Substitutions in a minibinder against a Lar-family restriction alleviation protein

A lone tryptophan, set in a strand among acidic loops and a short leucine-bearing helix, marks the site studied here on a Lar-family restriction alleviation protein from Hyphomicrobiales. The binder is a helical miniprotein of 89 residues. All structures and binding outcomes are computational estimates, and none has been measured.

Target sequence: MLNRYHAGNCPFCRQGRLFLFRNGTTEDIYAHCEECEWGYLTPQEIEQTSGFLTLLEDFEADYATLEEISRSVWANYTLAKADDKSGNP

Starting binder: NLEALKNSPAGKAARAKRIFVRKSDFAERKIARLREKVKEGRIDDAQLFVDHSVIIMQKILGTKTPSKRVLKKAIAELRAILKAAKAAQ

Structure prediction before any mutation:
Amino acid sequence: MLNRYHAGNCPFCRQGRLFLFRNGTTEDIYAHCEECEWGYLTPQEIEQTSGFLTLLEDFEADYATLEEISRSVWANYTLAKADDKSGNP
Amino acid sequence: NLEALKNSPAGKAARAKRIFVRKSDFAERKIARLREKVKEGRIDDAQLFVDHSVIIMQKILGTKTPSKRVLKKAIAELRAILKAAKAAQ
């Protein structure tokens, strides 16, 4: 079962959820909007509606594991879990 | 090893291709979502959606990117769809 964790709605576009990913180059755990592709390196960037547009970056990323999240700046942030049971090939 | 493959010329070209695909996928998703909003008769929402989508694409166009032609075409398409929808109301 694939578990994906998200930090609520994107403050920039207000249309997508912010899923947590691990940047394969820097190892940072960041929040990534599923709709507009805006990225947030810290919870403060979400609150301030700052951050960066991931579409301008050149890195690979994978969904962050719970263990990776627990060791990051997101450890105490309120997250929700999304299961990928339906439509999983 | 996998890191050596990523840093080779072929690996860097493959990364650039993935970034281009992500940007064109984004544009296609926005056009599809706009058509849905127009079909539902939500023209005020469609206007806001186009304005926001254009802002994002313009930020990408302000950088060096292989996707410029695709994004310019997508902006024009979004504006055309919205204009036609308003004329029909």

Each mutant is made from the running best and compared with it. Substitutions are always in the binder.

1. Lys37→Tyr/Phe49→Asn alters helices 2 and 3 of the starting binder, which has no reliable docking from which to read contacts. Predicted binding is improved, and this mutant becomes the running best. Tyr37 hydrogen-bonds to and rests against target Gln15, which Asn49 only grazes. A polar aromatic plausibly suits that amide, but the two substitutions are not separated.

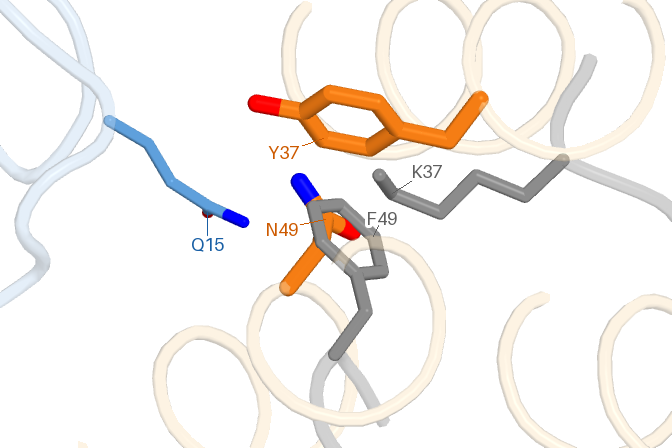
Lys37→Tyr/Phe49→Asn beside target Gln15, with old side chains gray, new ones orange and target residues blue. Dashes in these pictures mark polar contacts in a single prediction; the discussion ignores those that don't recur across predictions.

2. Arg29→Ser/Asp45→Glu replaces an arginine salt-bridged to target Glu37 and an aspartate whose backbone hydrogen-bonds to target Gln15. The mutant is predicted to bind worse and is set aside. Ser29 finds no lasting partner and Glu45 only brushes Gln15. The binder shifts, losing packing elsewhere, although its Ile60 reaches target Leu53. Either lost polar link could contribute.

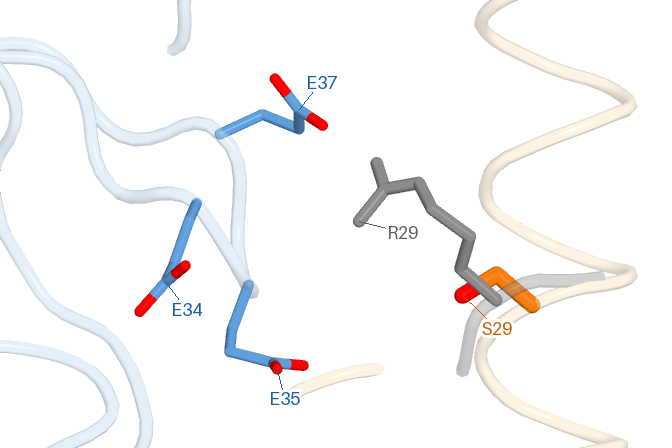
Arg29→Ser with target Glu34, Glu35 and Glu37.

3. Arg22→Tyr changes a helix 2 residue that has no persistent target contact. Predicted binding is reduced, so Arg22 stays. The tyrosine also lacks a partner, and the binder moves on the target. Direct contacts do not explain the result.

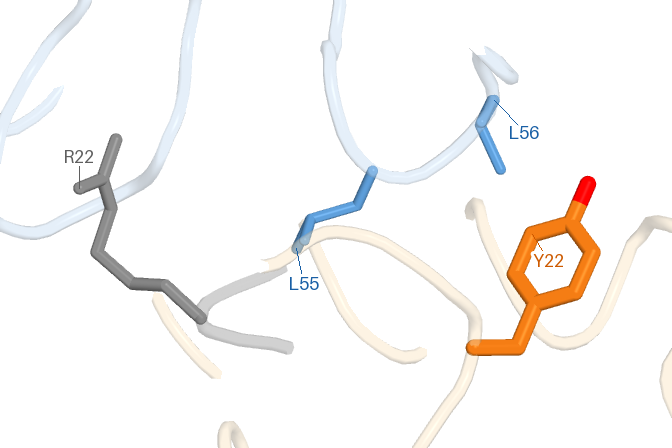
Arg22→Tyr near target Leu55 and Leu56, with the old binder laid onto the new pose.

4. Arg33→Pro/His52→Glu replaces a helix 2 residue salt-bridged to target Glu35 and a helix 3 residue lying against target Phe12 and Cys13. The pair is predicted to be strongly deleterious and is dropped. No dependable complex emerges. Proline may disrupt the helix, and glutamate may be repelled by the acidic site.

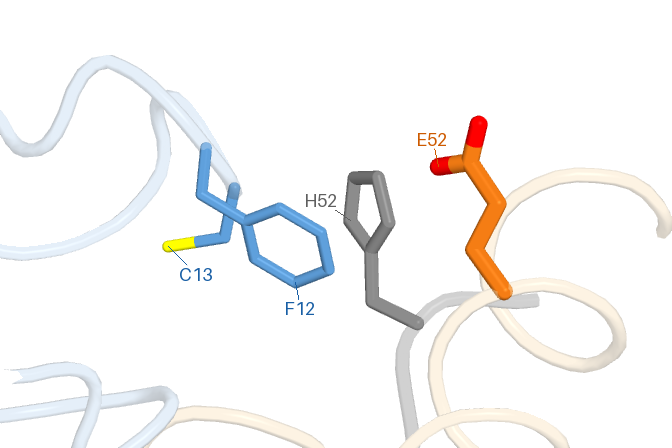
His52→Glu with target Phe12 and Cys13, the mutant laid onto the earlier pose.

5. Ile56→Thr changes a helix 3 residue nestled against target Phe12, Cys36 and Leu53. The mutant is predicted to bind better and becomes the running best. Thr56 keeps the Leu53 contact and hydrogen-bonds to target Trp38. The binder resettles, bringing its Ile55, Lys59 and Ile60 against target Phe12, Leu56 and Leu53, respectively. The smaller side chain probably lets the helix seat more closely while offering the indole a polar partner.

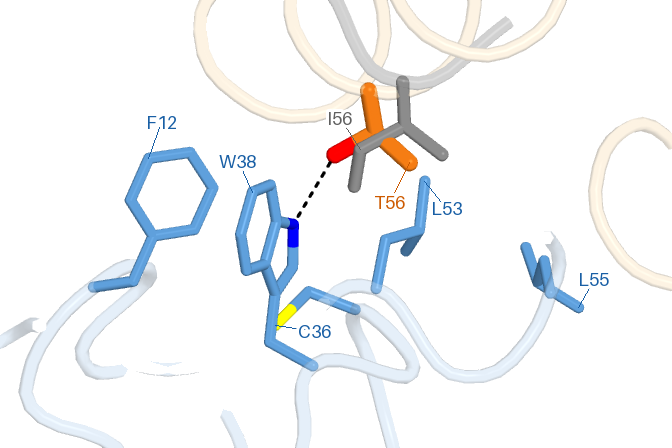
Ile56→Thr among target Phe12, Cys36, Trp38, Leu53 and Leu55.

6. Arg15→Val replaces a helix 2 arginine paired with target Asp62. Predicted binding is essentially unchanged, and Arg15 is retained. In a shifted pose, valine merely skims target Ala61 and Asp62, suggesting that this particular salt bridge adds little.

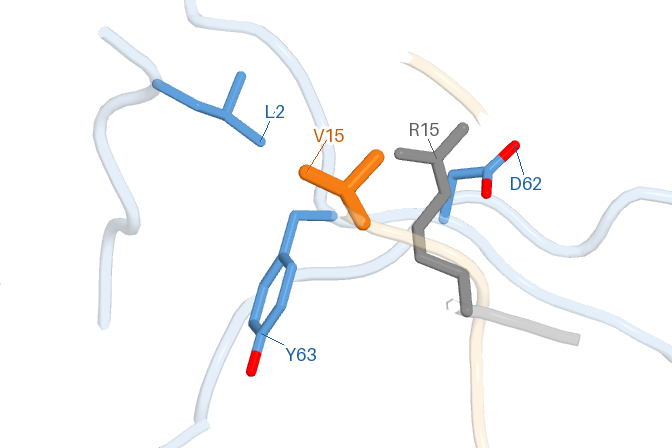
Arg15→Val near target Leu2, Asp62 and Tyr63, with the old binder laid onto the new pose.

7. Tyr37→Phe removes the hydroxyl from a ring that touches and hydrogen-bonds to target Gln15. The substitution is predicted to be neutral and is not adopted. Phenylalanine keeps the packing without the hydrogen bond, so the bond appears dispensable.

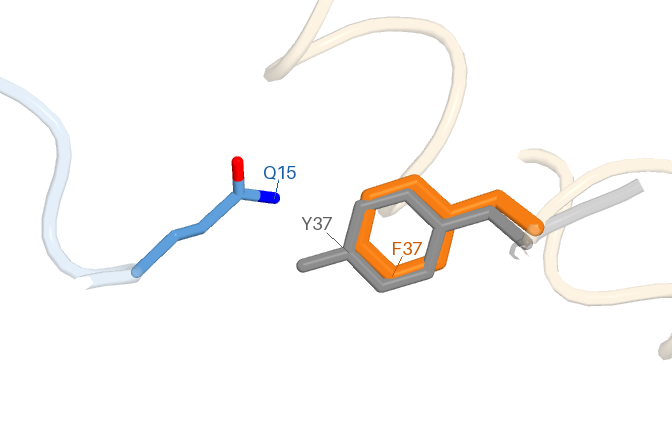
Tyr37→Phe beside target Gln15.

8. Thr56→Tyr exchanges the residue that hydrogen-bonds to target Trp38 and touches target Leu53. Predicted binding is greatly reduced, and Thr56 stays. The binder can no longer be placed with confidence. With threonine preferred to isoleucine and tyrosine faring far worse, space here seems limited.

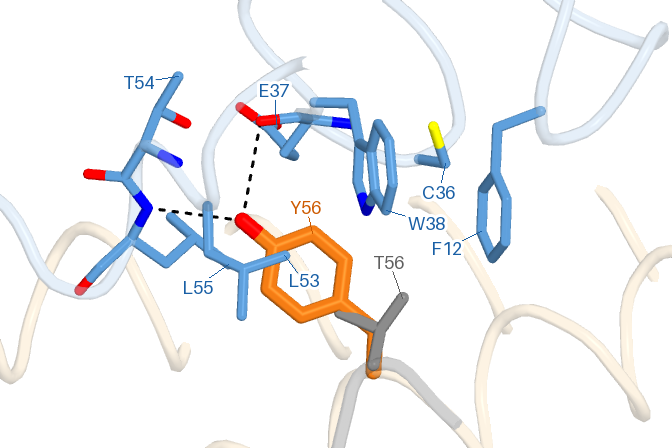
Thr56→Tyr among target residues including Phe12, Cys36, Trp38 and Leu53.

9. Glu3→Leu/Lys23→Arg alters a helix 1 residue with no lasting target contact and a helix 2 lysine that just reaches target Leu55 and Leu56. The pair is predicted to be beneficial, and both are carried forward. Leu3 stays unengaged, whereas Arg23 lies against target Leu55 and hydrogen-bonds to its backbone, perhaps through its longer reach. Binder Arg18 also gains a hydrogen bond to the backbone of target Asp58, and binder Arg22 meets target Thr54.

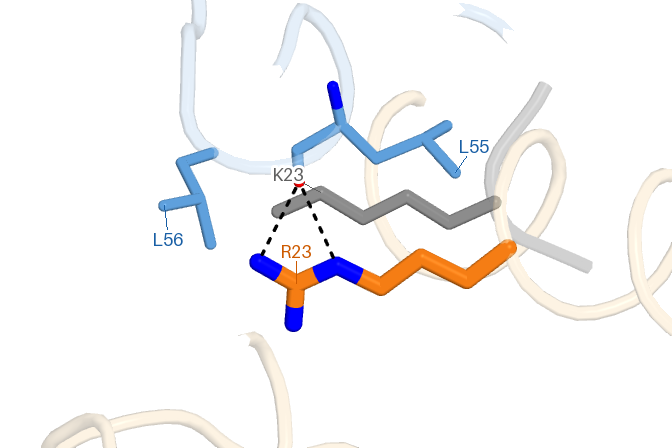
Lys23→Arg with target Leu55 and Leu56.

10. Leu3→Glu reverts the helix 1 position, where leucine has no steady partner. Predicted binding is about the same, so the running best keeps Leu3. Glutamate makes no stable contact either. This reversal points to Arg23 as the source of the preceding gain.

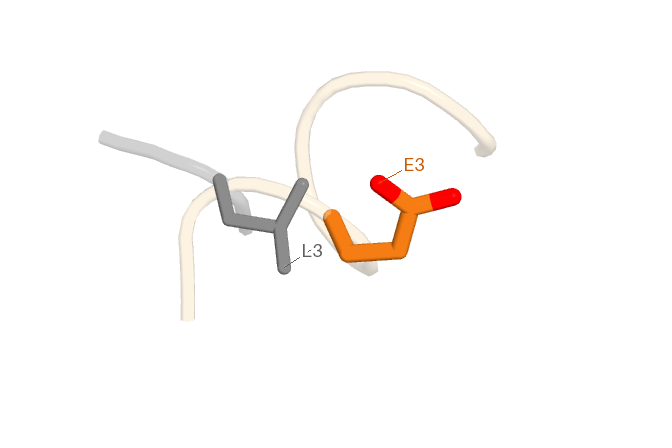
Leu3→Glu, with no target residue close enough to draw.

11. Ile19→Lys/Asp45→Pro replaces a helix 2 isoleucine resting on target Asp58 and the helix 3 residue whose backbone bonds to target Gln15. The mutant is predicted to bind far worse and is discarded. It has no reliable docking. Proline lacks an amide hydrogen and constrains the backbone, which may break the Gln15 link, but the lysine could also be responsible.

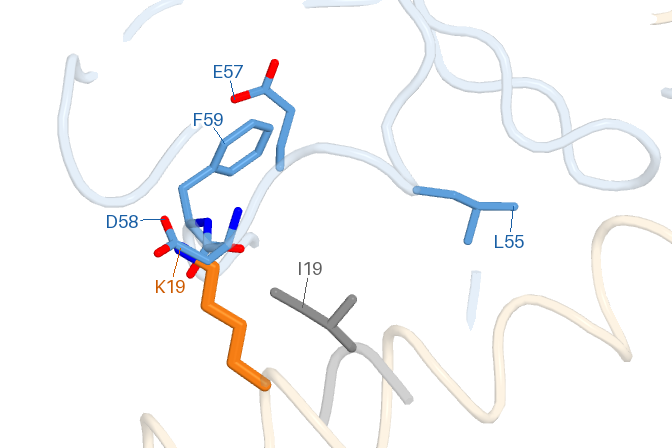
Ile19→Lys with target Leu55, Glu57, Asp58 and Phe59, the mutant laid onto the earlier pose.

12. Arg18→His/Tyr37→Leu changes an arginine that bonds to the backbone of target Asp58 and touches target Glu60, along with the ring lying on target Gln15. Predicted binding is reduced, and neither substitution is kept. Neither new residue holds a contact. Binder Arg33 also loses its bridge to target Glu35, and binder Asp45 its bond to Gln15. Both replacements may be too short to reach the target.

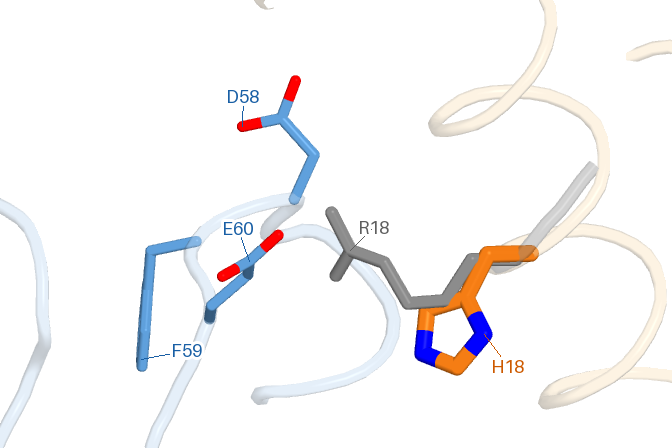
Arg18→His with target Asp58, Phe59 and Glu60.

13. Arg29→His replaces a residue that bridges to target Glu37 and hydrogen-bonds to the backbone of target Glu34 and Glu35. The change is predicted to be neutral, and Arg29 remains. Histidine touches and hydrogen-bonds to Glu35, while binder Lys59 leaves target Leu56. A polar contact with this acidic loop may suffice, something serine did not supply in mutant 2.

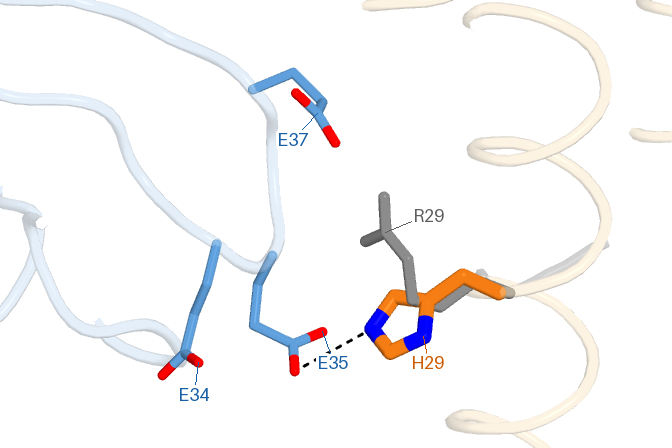
Arg29→His with target Glu34, Glu35 and Glu37.

14. Arg18→Asn alters only the helix 2 arginine that contacts target Glu60 and the Asp58 backbone. This mutant is predicted to bind worse and is not retained. Asparagine scarcely reaches Asp58. As the pose shifts, binder Arg15 loses target Asp58 and binder Arg22 loses target Thr54. New hydrogen bonds, from the binder's Ile19 backbone to Asp58 and its Lys30 to target Gln15, apparently do not compensate. Arginine's length and charge probably suit this acidic stretch.

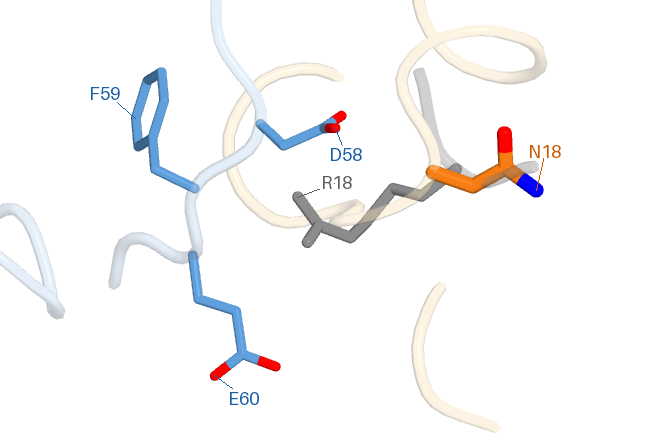
Arg18→Asn with target Asp58, Phe59 and Glu60.

15. Phe26→Ile/Lys59→Asp replaces a helix 2 ring covering target Cys36, Glu37 and Leu55, and a helix 3 lysine lying along target Trp38, Leu53 and Leu56. Predicted binding is sharply reduced, leaving the running best in place. No trustworthy pose is found. Lost packing at either position, or added negative charge near an acidic surface, could account for this.

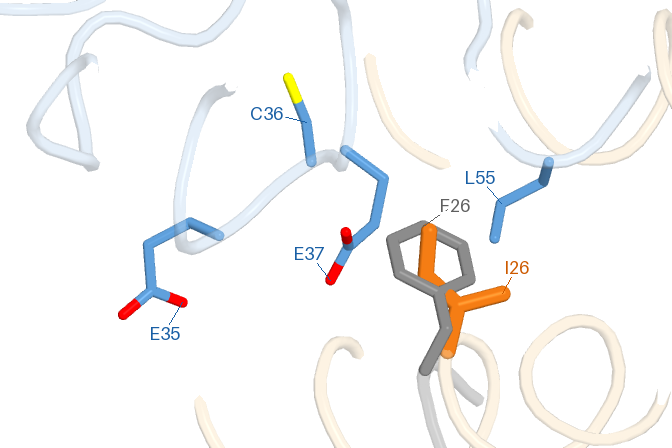
Phe26→Ile with target Glu35, Cys36, Glu37 and Leu55.

16. Ile19→Met exchanges the side chain resting on target Asp58. Predicted binding is effectively unchanged, and Ile19 stays. Methionine spreads across target Leu55, Leu56, Glu57 and Asp58. Binder Arg18 trades its hydrogen bond to the Asp58 backbone for a salt bridge, and binder Arg22 leaves target Thr54. The gains and losses may cancel.

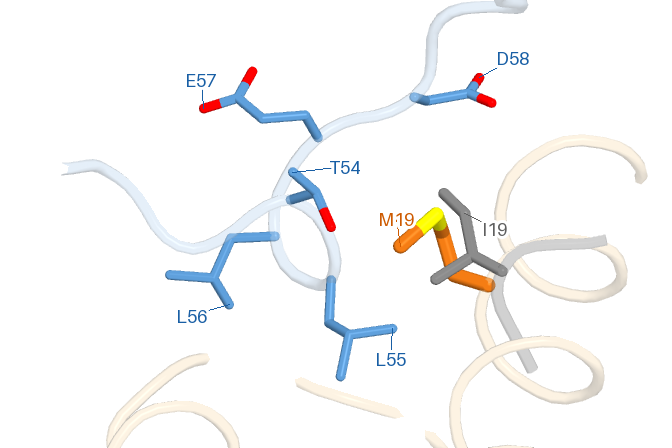
Ile19→Met with target residues Thr54 through Asp58.

17. Phe26→Tyr/Ile60→Pro changes the ring over target Cys36, Glu37 and Leu55, and a helix 3 isoleucine set against target Leu53, Leu55 and Leu56. The combination is predicted to be highly deleterious and is rejected. The binder's placement becomes uncertain. Proline may distort the helix facing the leucines, or the added hydroxyl may not fit; this mutant cannot distinguish the two.

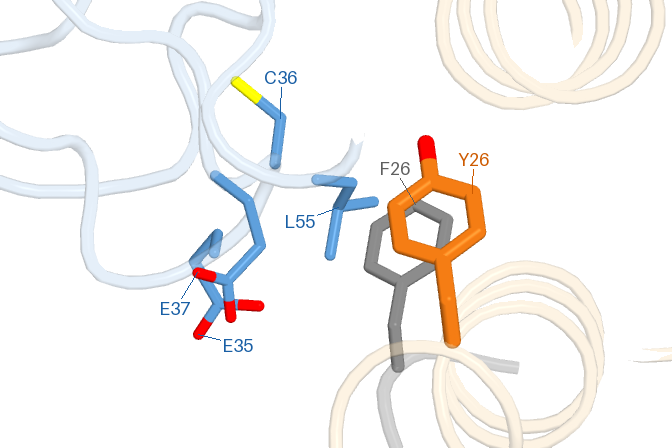
Phe26→Tyr with target Glu35, Cys36, Glu37 and Leu55.

18. His52→Ser replaces a residue that touches target Phe12 and Cys13 and hydrogen-bonds to the Phe12 backbone. Predicted binding is improved, and the substitution is kept. Serine retains both packing contacts without the hydrogen bond, and binder Leu48 now meets target Cys13 and Gln15. A small side chain likely lets helix 3 approach this loop more closely.

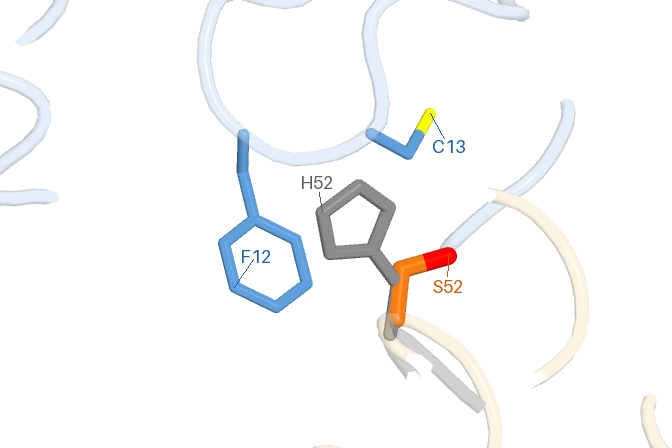
His52→Ser with target Phe12 and Cys13.

Mutant 18 is the overall best, carrying Glu3→Leu/Lys23→Arg/Lys37→Tyr/Phe49→Asn/His52→Ser/Ile56→Thr. It has a confidently modelled interface and is predicted to bind far better than the starting binder.

Final binder: NLLALKNSPAGKAARAKRIFVRRSDFAERKIARLREYVKEGRIDDAQLNVDSSVITMQKILGTKTPSKRVLKKAIAELRAILKAAKAAQ

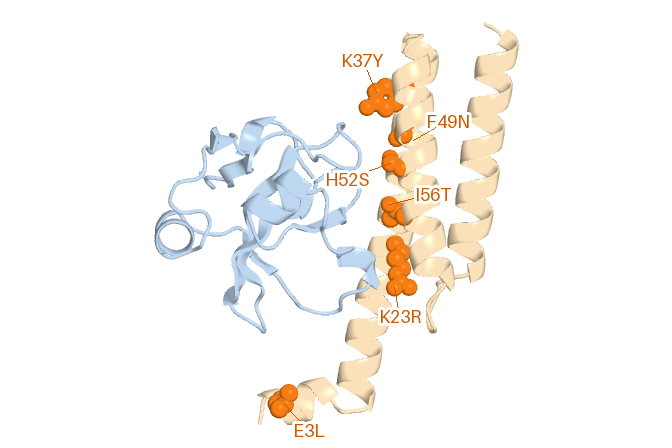
The final complex, with the target pale blue, the binder pale orange and side chains that differ from the start as orange spheres.

The predictions favor a binder that meets the target's acidic residues with long, basic side chains on helix 2. Binder Arg15 pairs with target Asp58, Arg18 with target Glu60, Arg22 and Arg29 with target Glu37, and Arg29, Lys30 and Arg33 with target Glu35. Arginine is best supported at binder positions 18, 22 and 23, the last reaching the backbone of target Leu55, whereas position 15 tolerates valine and 29 histidine. Binder Phe26 supplies aromatic packing amid these charges, though it is never varied alone, and either tyrosine or phenylalanine serves at binder position 37 against target Gln15.

On helix 3, the predictions favor small hydroxyl-bearing residues: Ser52 against target Phe12 and Cys13, and Thr56 beside target Trp38. Around them, binder Leu48, Ile55, Lys59 and Ile60 cover the target's Phe12 loop and leucines, while the backbone of binder Asp45 holds target Gln15. They argue against bulk at binder position 56 and shorter side chains at 18. Helical prolines and new acidic residues at the interface also look best avoided, although that evidence comes only from paired substitutions.